# Fitting a nanobody to an LprI family protein

A protein surface that mixes oily and charged side chains poses a chemical problem: a binder must shield the former from water without leaving the latter buried and unpaired. Here that surface belongs to a lysozyme inhibitor LprI family protein from Neisseriaceae.

Target sequence: MFALSLSAPARAYDVEIYVDPRCKGLEGIDLADCSFHLREKAEADMKKLYRRAKAYTARKRHLRESQKLWEKFAQYECASQSLSSYAAIDFSFCYVRKMQHREKEIRRMYLYGADE

Starting nanobody: QVQLVESGGGLVQAGDSLRLSCAASGRTLSDYTVGWFRQALGKEREFVAVIYPLLDIAYYTDSVKGRFTISRDNAKNTVYLQMNSLKPEDTAVYYCARRNPSSGSFSRLKDDGNYWGQGTQVTVSS

In silico complex, binder last:
């Protein structure tokens, strides 16, 4: 039996956006500003971790090239919702989560055995 | 020190277009959040549009979505606000601001850490 699904693509804004708990309760420009602030902080933390990993690892070229590829991937993946009215907010929260995951990967692959 | 200069304002009729420019001297805009704000007579300054660095992703207040477009030209150290289908309600002094992240993470229409221009008047007659 073919179930007819009326999956109308007609309402681009029916999808609830993810909101990081640290920005809960904020709206409009305050929410956008909060999301960008979290992204700025995560970017700063990533830069610090990358410098530490670069100084420690014997695999400096591997780290540099994998990070370049990762940055491009994360930017494009998080920009996939760029047509929504919440694109800036969605991008920032997506990128924060990507950076948090990448930080764990960097610690595992390039800082194994380093002092915590 | 940074100085921001807004330009491109004027008197126009409803339905017309204008492009505002925000040019910086002394310091770059290229890696910073830059926004447009406006203040109508007797009202508080309100947010209009912002462009975030990295991919130049923009966010707009609801009343201007689909009519206004913010953009950046890093070679000219300039941010633009293209304003189409102007309405009398858009009449205001328009300000650009470079956001200073060290002064606070949450945007208020008035923020002590932001660098502001002197403004440019836009008047839309019916």
């Amino acid at each position: 039996m073919f179930a007819l699904s009326l999956s109308a693509p007609a309402r681009a804004y029916d999808v609830e956006i993810y909101v990081d708990p640290r920005c809960k309760g904020l709206e409009g420009i305050d929410l956008a500003d909060c999301s960008f602030h979290l992204r700025e902080k995560a970017e700063a933390d990533m830069k610090k971790l990358y410098r530490r990993a670069k100084a420690y690892t014997a695999r400096k070229r591997h780290l540099r090239e994998s990070q370049k590829l990762w940055e491009k991937f994360a930017q494009y993946e998080c920009a996939s919702q760029s047509l929504s009215s919440y694109a800036a907010i969605d991008f920032s929260f997506c990128y924060v989560r990507k950076m948090q995951h990448r930080e764990k990967e960097i610690r595992r692959m390039y800082l194994y055995g380093a002092d915590e | 020190q940074v100085q921001l200069v807004e330009s491109g304002g004027g008197l126009v009729q409803a339905g017309d277009s204008l492009r505002l420019s925000c040019a910086a001297s002394g310091r770059t805009l290229s890696d910073y959040t830059v926004g447009w704000f406006r203040q109508a007579l007797g009202k508080e300054r309100e947010f209009v549009a912002v462009i975030y660095p990295l991919l130049d992703i923009a966010y707009y207040t609801d009343s201007v979505k689909g009519r206004f477009t913010i953009s950046r030209d890093n070679a000219k150290n300039t941010v633009y606000l293209q304003m189409n289908s102007l309405k009398p309600e858009d009449t205001a002094v328009y300000y650009c601001a470079r956001r200073n992240p060290s002064s606070g993470s949450f945007s208020r229409l008035k923020d002590d850490g932001n660098y502001w221009g002197q403004g440019t008047q836009v008047t839309v007659s019916s």

All structures and effects come from computation, and none from experiment. Numbering runs sequentially along each chain, without an antibody scheme. Each candidate is made from, and compared with, the best design so far, called the template.

## Threonine 33 to tyrosine, arginine 99 to asparagine

The starting nanobody has no reliable pose, so the contacts of its Thr33 (CDR1) and Arg99 (CDR3) are unknown. Would these mutations help or hurt the interaction?

Prediction: They hurt. The pose remains uncertain, leaving no contacts to explain the decline.

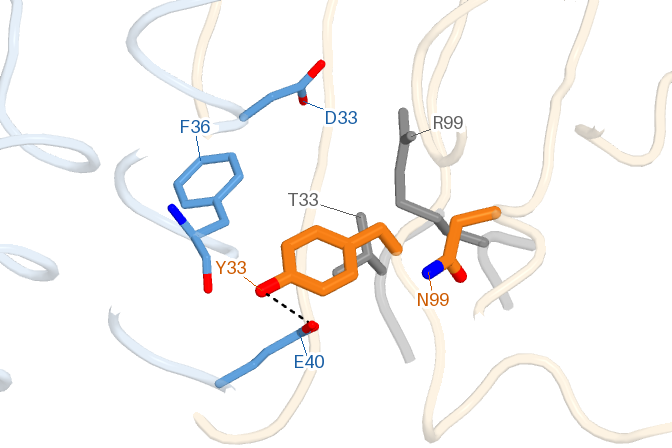
Threonine 33 to tyrosine and arginine 99 to asparagine, with old side chains gray, new ones orange, and target Asp33, Phe36 and Glu40 blue. Dashes in these pictures mark polar contacts in a single prediction; the text counts only contacts that most of the models share.

## Threonine 33 to lysine, leucine 55 to tryptophan

The binder's Leu55, in CDR2, likewise has no known partner. Is this candidate likely to gain or lose affinity?

Prediction: It is expected to lose affinity. Again no dependable pose emerges, and the starting design remains the template.

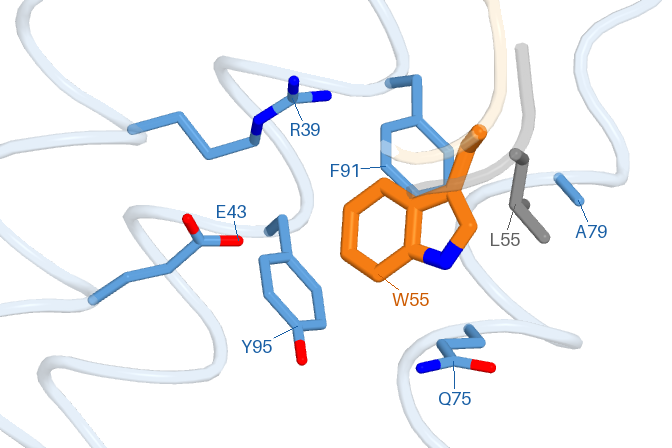
Leucine 55 to tryptophan, with target Arg39, Gln75 and Phe91.

## Isoleucine 57 to leucine

This mutation moves a methyl branch on a CDR2 residue whose contacts are unknown. Is it bad news for binding?

Prediction: No, it is very good news, and this candidate becomes the template. A credible pose appears, with Leu57 against target Ala87, Ala88 and Phe91. Since the two side chains are isomers, shape or backbone preference probably explains the better fit to this nonpolar patch.

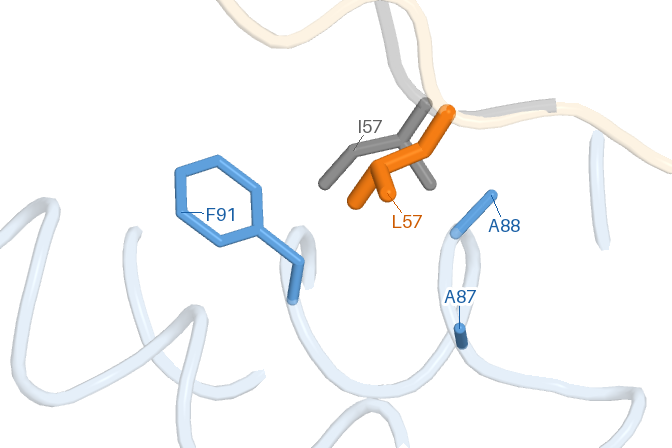
Isoleucine 57 to leucine, with target Ala87, Ala88 and Phe91.

## Tyrosine 59 to leucine

Tyr59, in CDR2, covers target Gly28, Ile29, Ala32 and Ile89. Does binding go down after this mutation?

Prediction: Yes, steeply. The nanobody can no longer be placed reliably, suggesting that leucine cannot replace a broad ring spanning two stretches of the target.

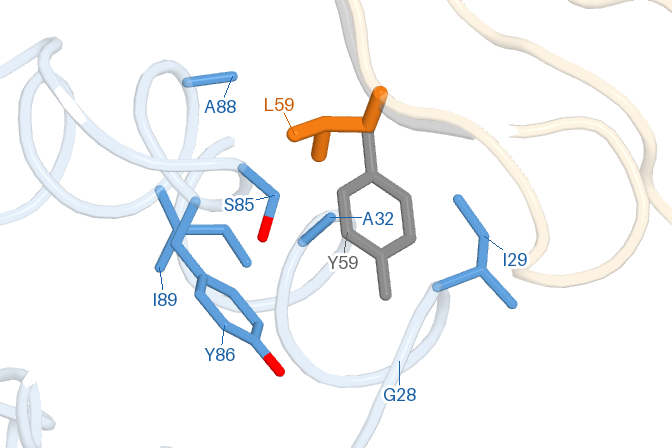
Tyrosine 59 to leucine, laid onto the template's pose, with target Gly28, Ile29, Ala32 and Ile89.

## Threonine 33 to methionine

The binder's Thr33 only grazes target Phe36. Would the longer methionine help or hurt the interaction?

Prediction: It hurts badly. The binder's Met33 and Arg99 both now lie against target Phe36, so the contacts do not explain the loss. More contact need not mean a better design.

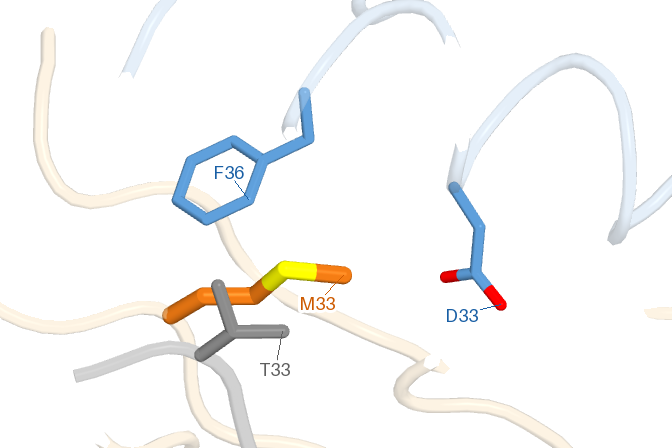
Threonine 33 to methionine, with target Asp33 and Phe36.

## Leucine 55 to proline, serine 105 to alanine

The binder's Leu55 rests on target Phe91, while Ser105, in CDR3, brushes target Asp33. Is affinity likely to rise or fall?

Prediction: It is likely to rise, and both mutations enter the template. Pro55 keeps the Phe91 contact, and Ala105 settles against Asp33. The binder's Tyr52 gains contact with target Ala32 and hydrogen bonds to Asp33, while its Leu54 stops packing against target Arg39, Gln75 and Phe91. Proline may reshape CDR2 favorably, but neither mutation can be credited alone.

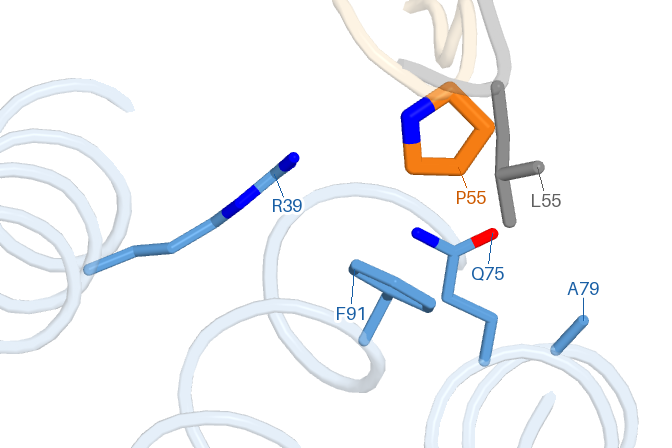
Leucine 55 to proline, with target Arg39, Gln75 and Phe91.

## Tyrosine 52 to glycine, alanine 105 to tyrosine

Tyr52, in CDR2, touches target Ala32, Phe36 and Ala88 and hydrogen-bonds to the side chain and backbone of Asp33, which the binder's Ala105 also meets. Is this pair bad news for binding?

Prediction: Yes, very bad. The pose shifts, Gly52 hardly reaches target Phe36, and the binder's Pro53 loses it. Tyr105 meets target Asp33, Cys34 and His37, and the binder's Arg99 forms a salt bridge with Asp33, but these apparently cannot compensate.

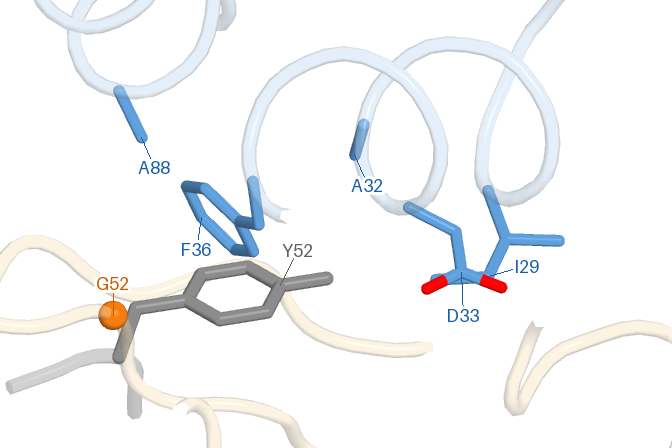
Tyrosine 52 to glycine, with target Ala32, Asp33, Phe36 and Ala88.

## Leucine 57 to asparagine, serine 107 to valine

The binder's Leu57 sits against target Ala88 and Phe91. Ser107, in CDR3, touches target Ile29 and hydrogen-bonds to Asp30 and Asp33. Does binding drop when both change?

Prediction: Yes, sharply, and no trustworthy pose remains. A polar amide probably suits the oily patch poorly, and valine has no hydroxyl for the aspartates. Either could be responsible.

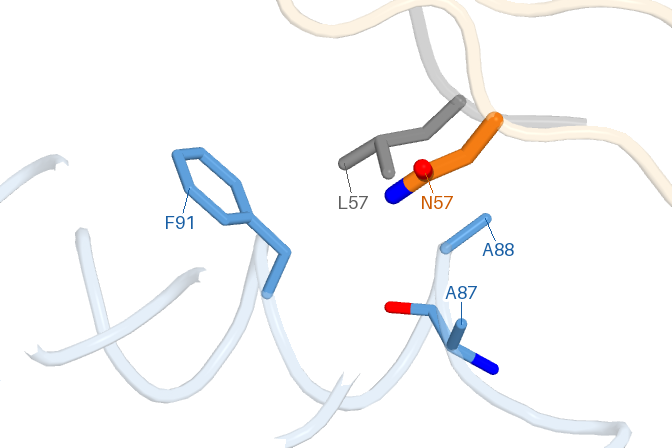
Leucine 57 to asparagine, with target Ala87, Ala88 and Phe91.

## Tyrosine 52 to phenylalanine, proline 55 to alanine

The binder's Tyr52 hydrogen-bonds to target Asp33, and its Pro55 leans on target Phe91. Would trimming both help or hurt the interaction?

Prediction: It hurts greatly, leaving the pose uncertain. The missing hydroxyl, a looser loop or both may be the cause.

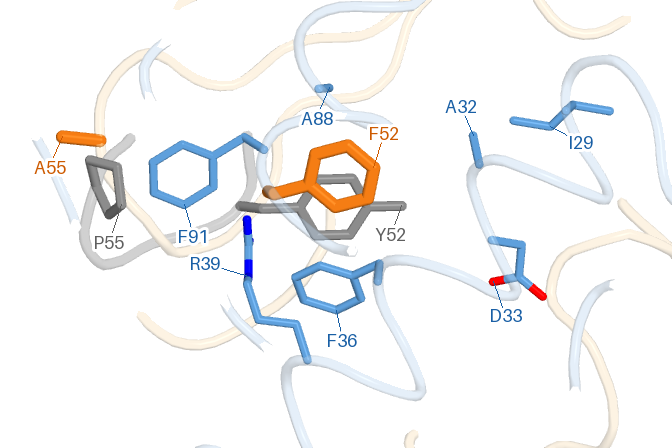
Tyrosine 52 to phenylalanine and proline 55 to alanine, with target Asp33, Phe36 and Phe91.

## Proline 55 to phenylalanine, tyrosine 59 to proline

In CDR2, Pro55 meets target Phe91, and Tyr59 spans target Gly28, Ile29, Ala32 and Ile89. Is this candidate likely to gain or lose affinity?

Prediction: A large loss is expected, with no reliable pose. This fits the earlier cost of removing the Tyr59 ring, although moving a proline may also distort the loop.

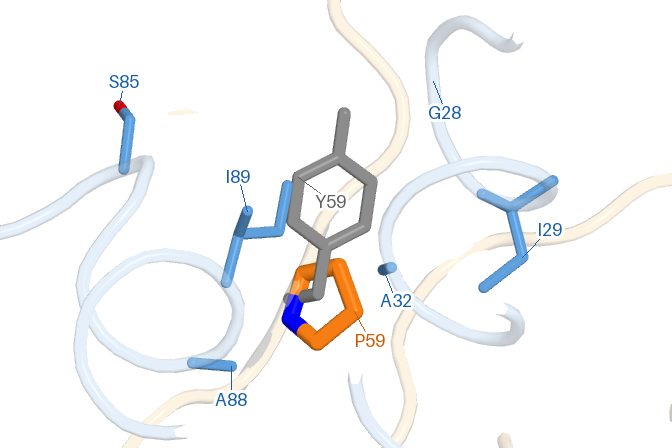
Tyrosine 59 to proline, laid onto the template's pose, with target Gly28, Ile29, Ala32 and Ile89.

## Tyrosine 52 to phenylalanine, proline 55 to methionine

The binder's Tyr52 loses the hydroxyl it offers target Asp33, and a flexible chain replaces the proline beside target Phe91. Is that bad news for binding?

Prediction: Yes, very bad. Phe52 keeps the ring's packing, Met55 still meets Phe91, and the binder's Leu54 regains its earlier packing. However, hydrogen bonds disappear from binder positions 52 and 107 to target Asp33, and from the Leu54 backbone to target Arg39. Packing seems a poor substitute for them.

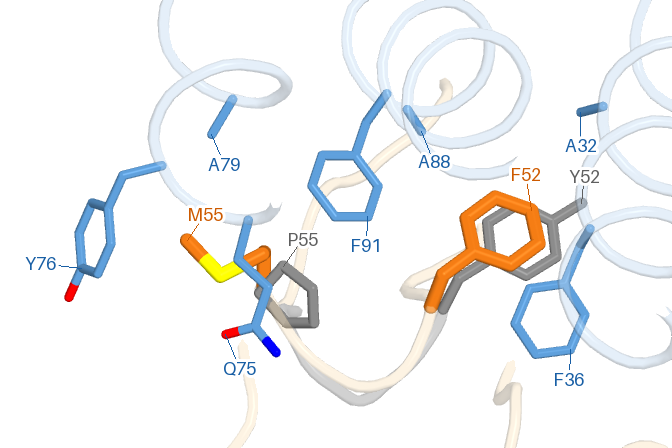
Tyrosine 52 to phenylalanine and proline 55 to methionine, with target Ala32, Phe36, Ala88 and Phe91.

## Tyrosine 52 to phenylalanine, phenylalanine 106 to glutamate

Both the binder's Tyr52 and the backbone of Phe106, in CDR3, hydrogen-bond to target Asp33. Does binding weaken with these mutations?

Prediction: Yes, greatly. Phe52 packs without hydrogen bonding, and Glu106 finds no lasting partner. The binder's Arg108 now touches target Asp33, but its Tyr59 loses target Ile89 and its Ser107 loses target Ile29 and Asp30. Repulsion between glutamate and the target's aspartates may compound the loss of the hydroxyl.

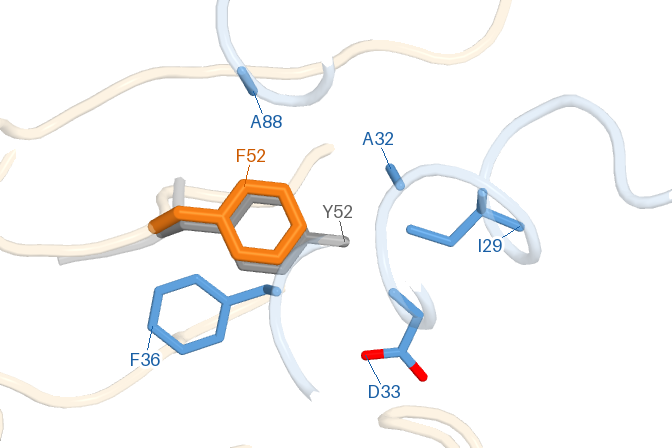
Tyrosine 52 to phenylalanine, with target Ala32, Asp33, Phe36 and Ala88.

## Tyrosine 52 to valine, alanine 58 to lysine

In CDR2, Tyr52 lies against target Ala32, Phe36 and Ala88, while Ala58 just reaches that same Ala88. Would this pair help or hurt the interaction?

Prediction: It hurts severely, and the pose becomes unclear. Valine probably cannot match tyrosine's reach or bonding, and lysine's share is unknown.

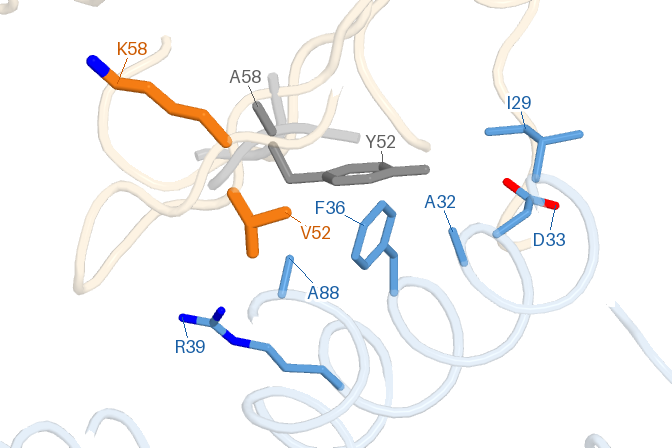
Tyrosine 52 to valine and alanine 58 to lysine, with target Asp33, Phe36 and Ala88.

## Tyrosine 52 to isoleucine, arginine 99 to leucine

The binder's Tyr52 bonds to target Asp33, and its Arg99 forms a salt bridge with target Glu40. Is a gain or loss of affinity more likely?

Prediction: A large loss, with no dependable pose. Neither hydrocarbon side chain can supply those polar interactions, which plausibly explains it.

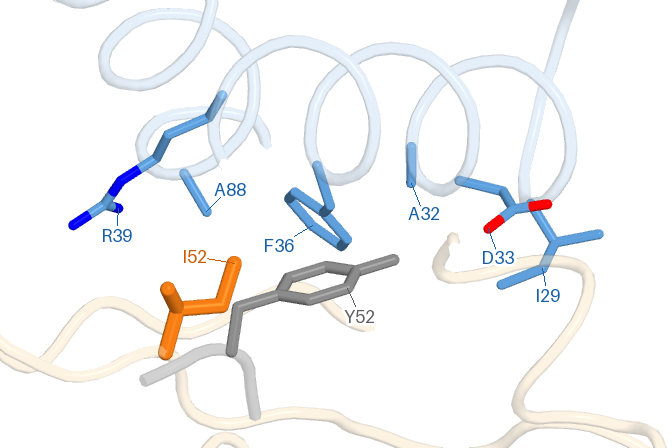
Tyrosine 52 to isoleucine, with target Ala32, Asp33, Phe36 and Ala88.

## Leucine 54 to lysine, alanine 58 to proline

In CDR2, the backbone of Leu54 hydrogen-bonds to target Arg39, and Ala58 skims target Ala88. Are these mutations bad news for binding?

Prediction: No, they are good news, and both join the template. Lys54 keeps the backbone bond and Pro58 the faint touch, so the contacts do not explain the gain. Lysine may suit an exposed position, or proline may steady the loop.

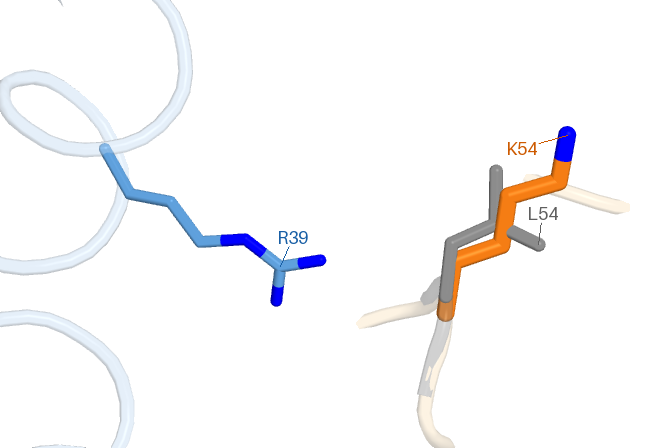
Leucine 54 to lysine, with target Arg39.

## Tyrosine 52 to methionine, arginine 108 to histidine

The binder's Tyr52 still bonds to target Asp33, while Arg108, in CDR3, forms a salt bridge with target Asp30. Does binding go down when both are replaced?

Prediction: Yes, it goes down. Met52 touches target Phe36, Arg39, Ala88 and Phe91 but loses the Asp33 bonds, and His108 has no stable contact. Nearby contacts rearrange, including a new backbone bond between binder Pro58 and target Ala88, but the polar losses probably outweigh the gains.

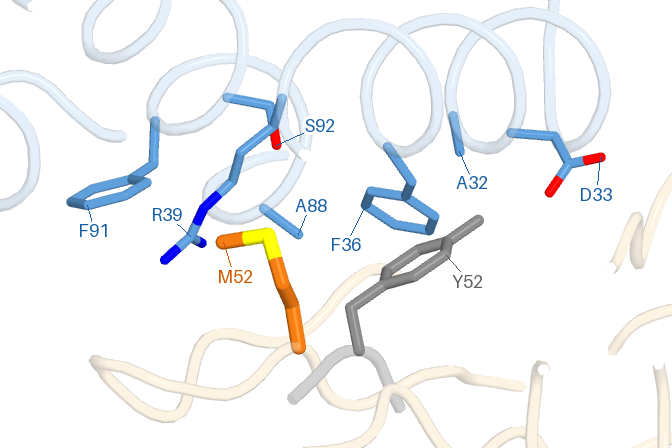
Tyrosine 52 to methionine, with target Asp33, Phe36, Arg39, Ala88 and Phe91.

## Serine 103 to arginine, aspartate 112 to asparagine

Neither CDR3 residue touches the target consistently. Would this shift toward positive charge help or hurt the interaction?

Prediction: Neither, really, and the template stays. The new residues also lack steady contacts, which probably explains why little changes.

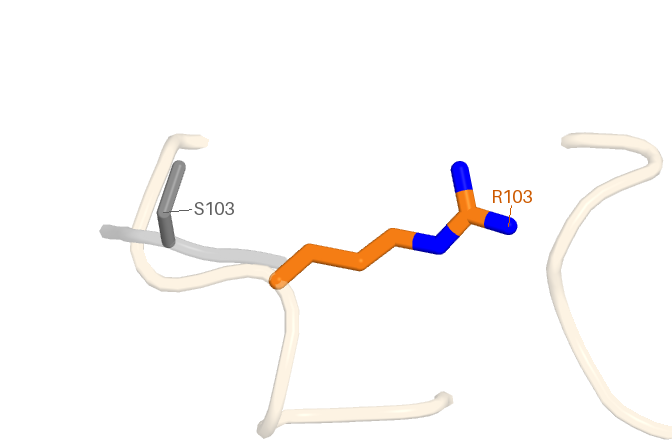
Serine 103 to arginine, with no target residue near enough to draw.

## What this target wants from a binder

The best design overall: QVQLVESGGGLVQAGDSLRLSCAASGRTLSDYTVGWFRQALGKEREFVAVIYPKPDLPYYTDSVKGRFTISRDNAKNTVYLQMNSLKPEDTAVYYCARRNPSSGAFSRLKDDGNYWGQGTQVTVSS

It carries leucine 54 to lysine, leucine 55 to proline, isoleucine 57 to leucine, alanine 58 to proline and serine 105 to alanine. It is predicted to be far better than the start, with a confidently modelled interface.

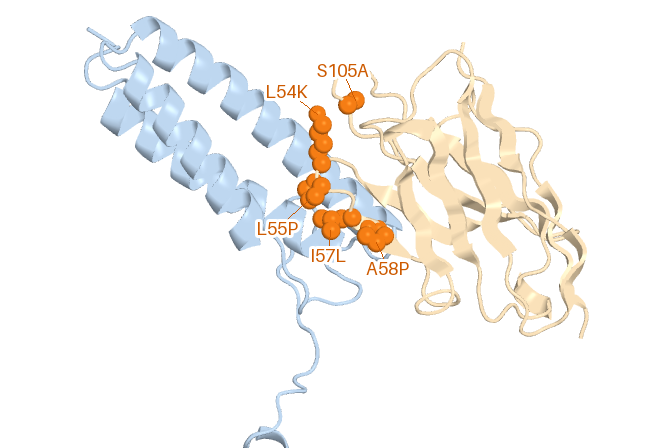
The final complex, with the target pale blue, the binder pale orange and the mutated side chains as orange spheres.

The predictions favor an interface built around CDR2. Leu57 suits the target's nonpolar Ala87, Ala88 and Phe91, and the Tyr59 ring covers target Gly28, Ile29, Ala32 and Ile89. Single mutations support both choices. Tyr52 offers a ring to target Phe36 and a hydroxyl to target Asp33. Every candidate replacing it fares worse, although each also carries another mutation.

The favored design also has a compact Pro55 against target Phe91 and a backbone bond from Lys54 to target Arg39. In CDR3, Arg108 pairs with target Asp30, the Leu109 backbone bonds to target Asp33, and Phe106 covers target Asp33, Cys34 and His37.

The predictions argue against removing either CDR2 tyrosine at the interface, enlarging the binder's Thr33, or putting a polar residue at binder position 57 or an acid at 106, though the last two rest on paired mutations. They favor well-shaped nonpolar packing that leaves the target's aspartates with polar partners.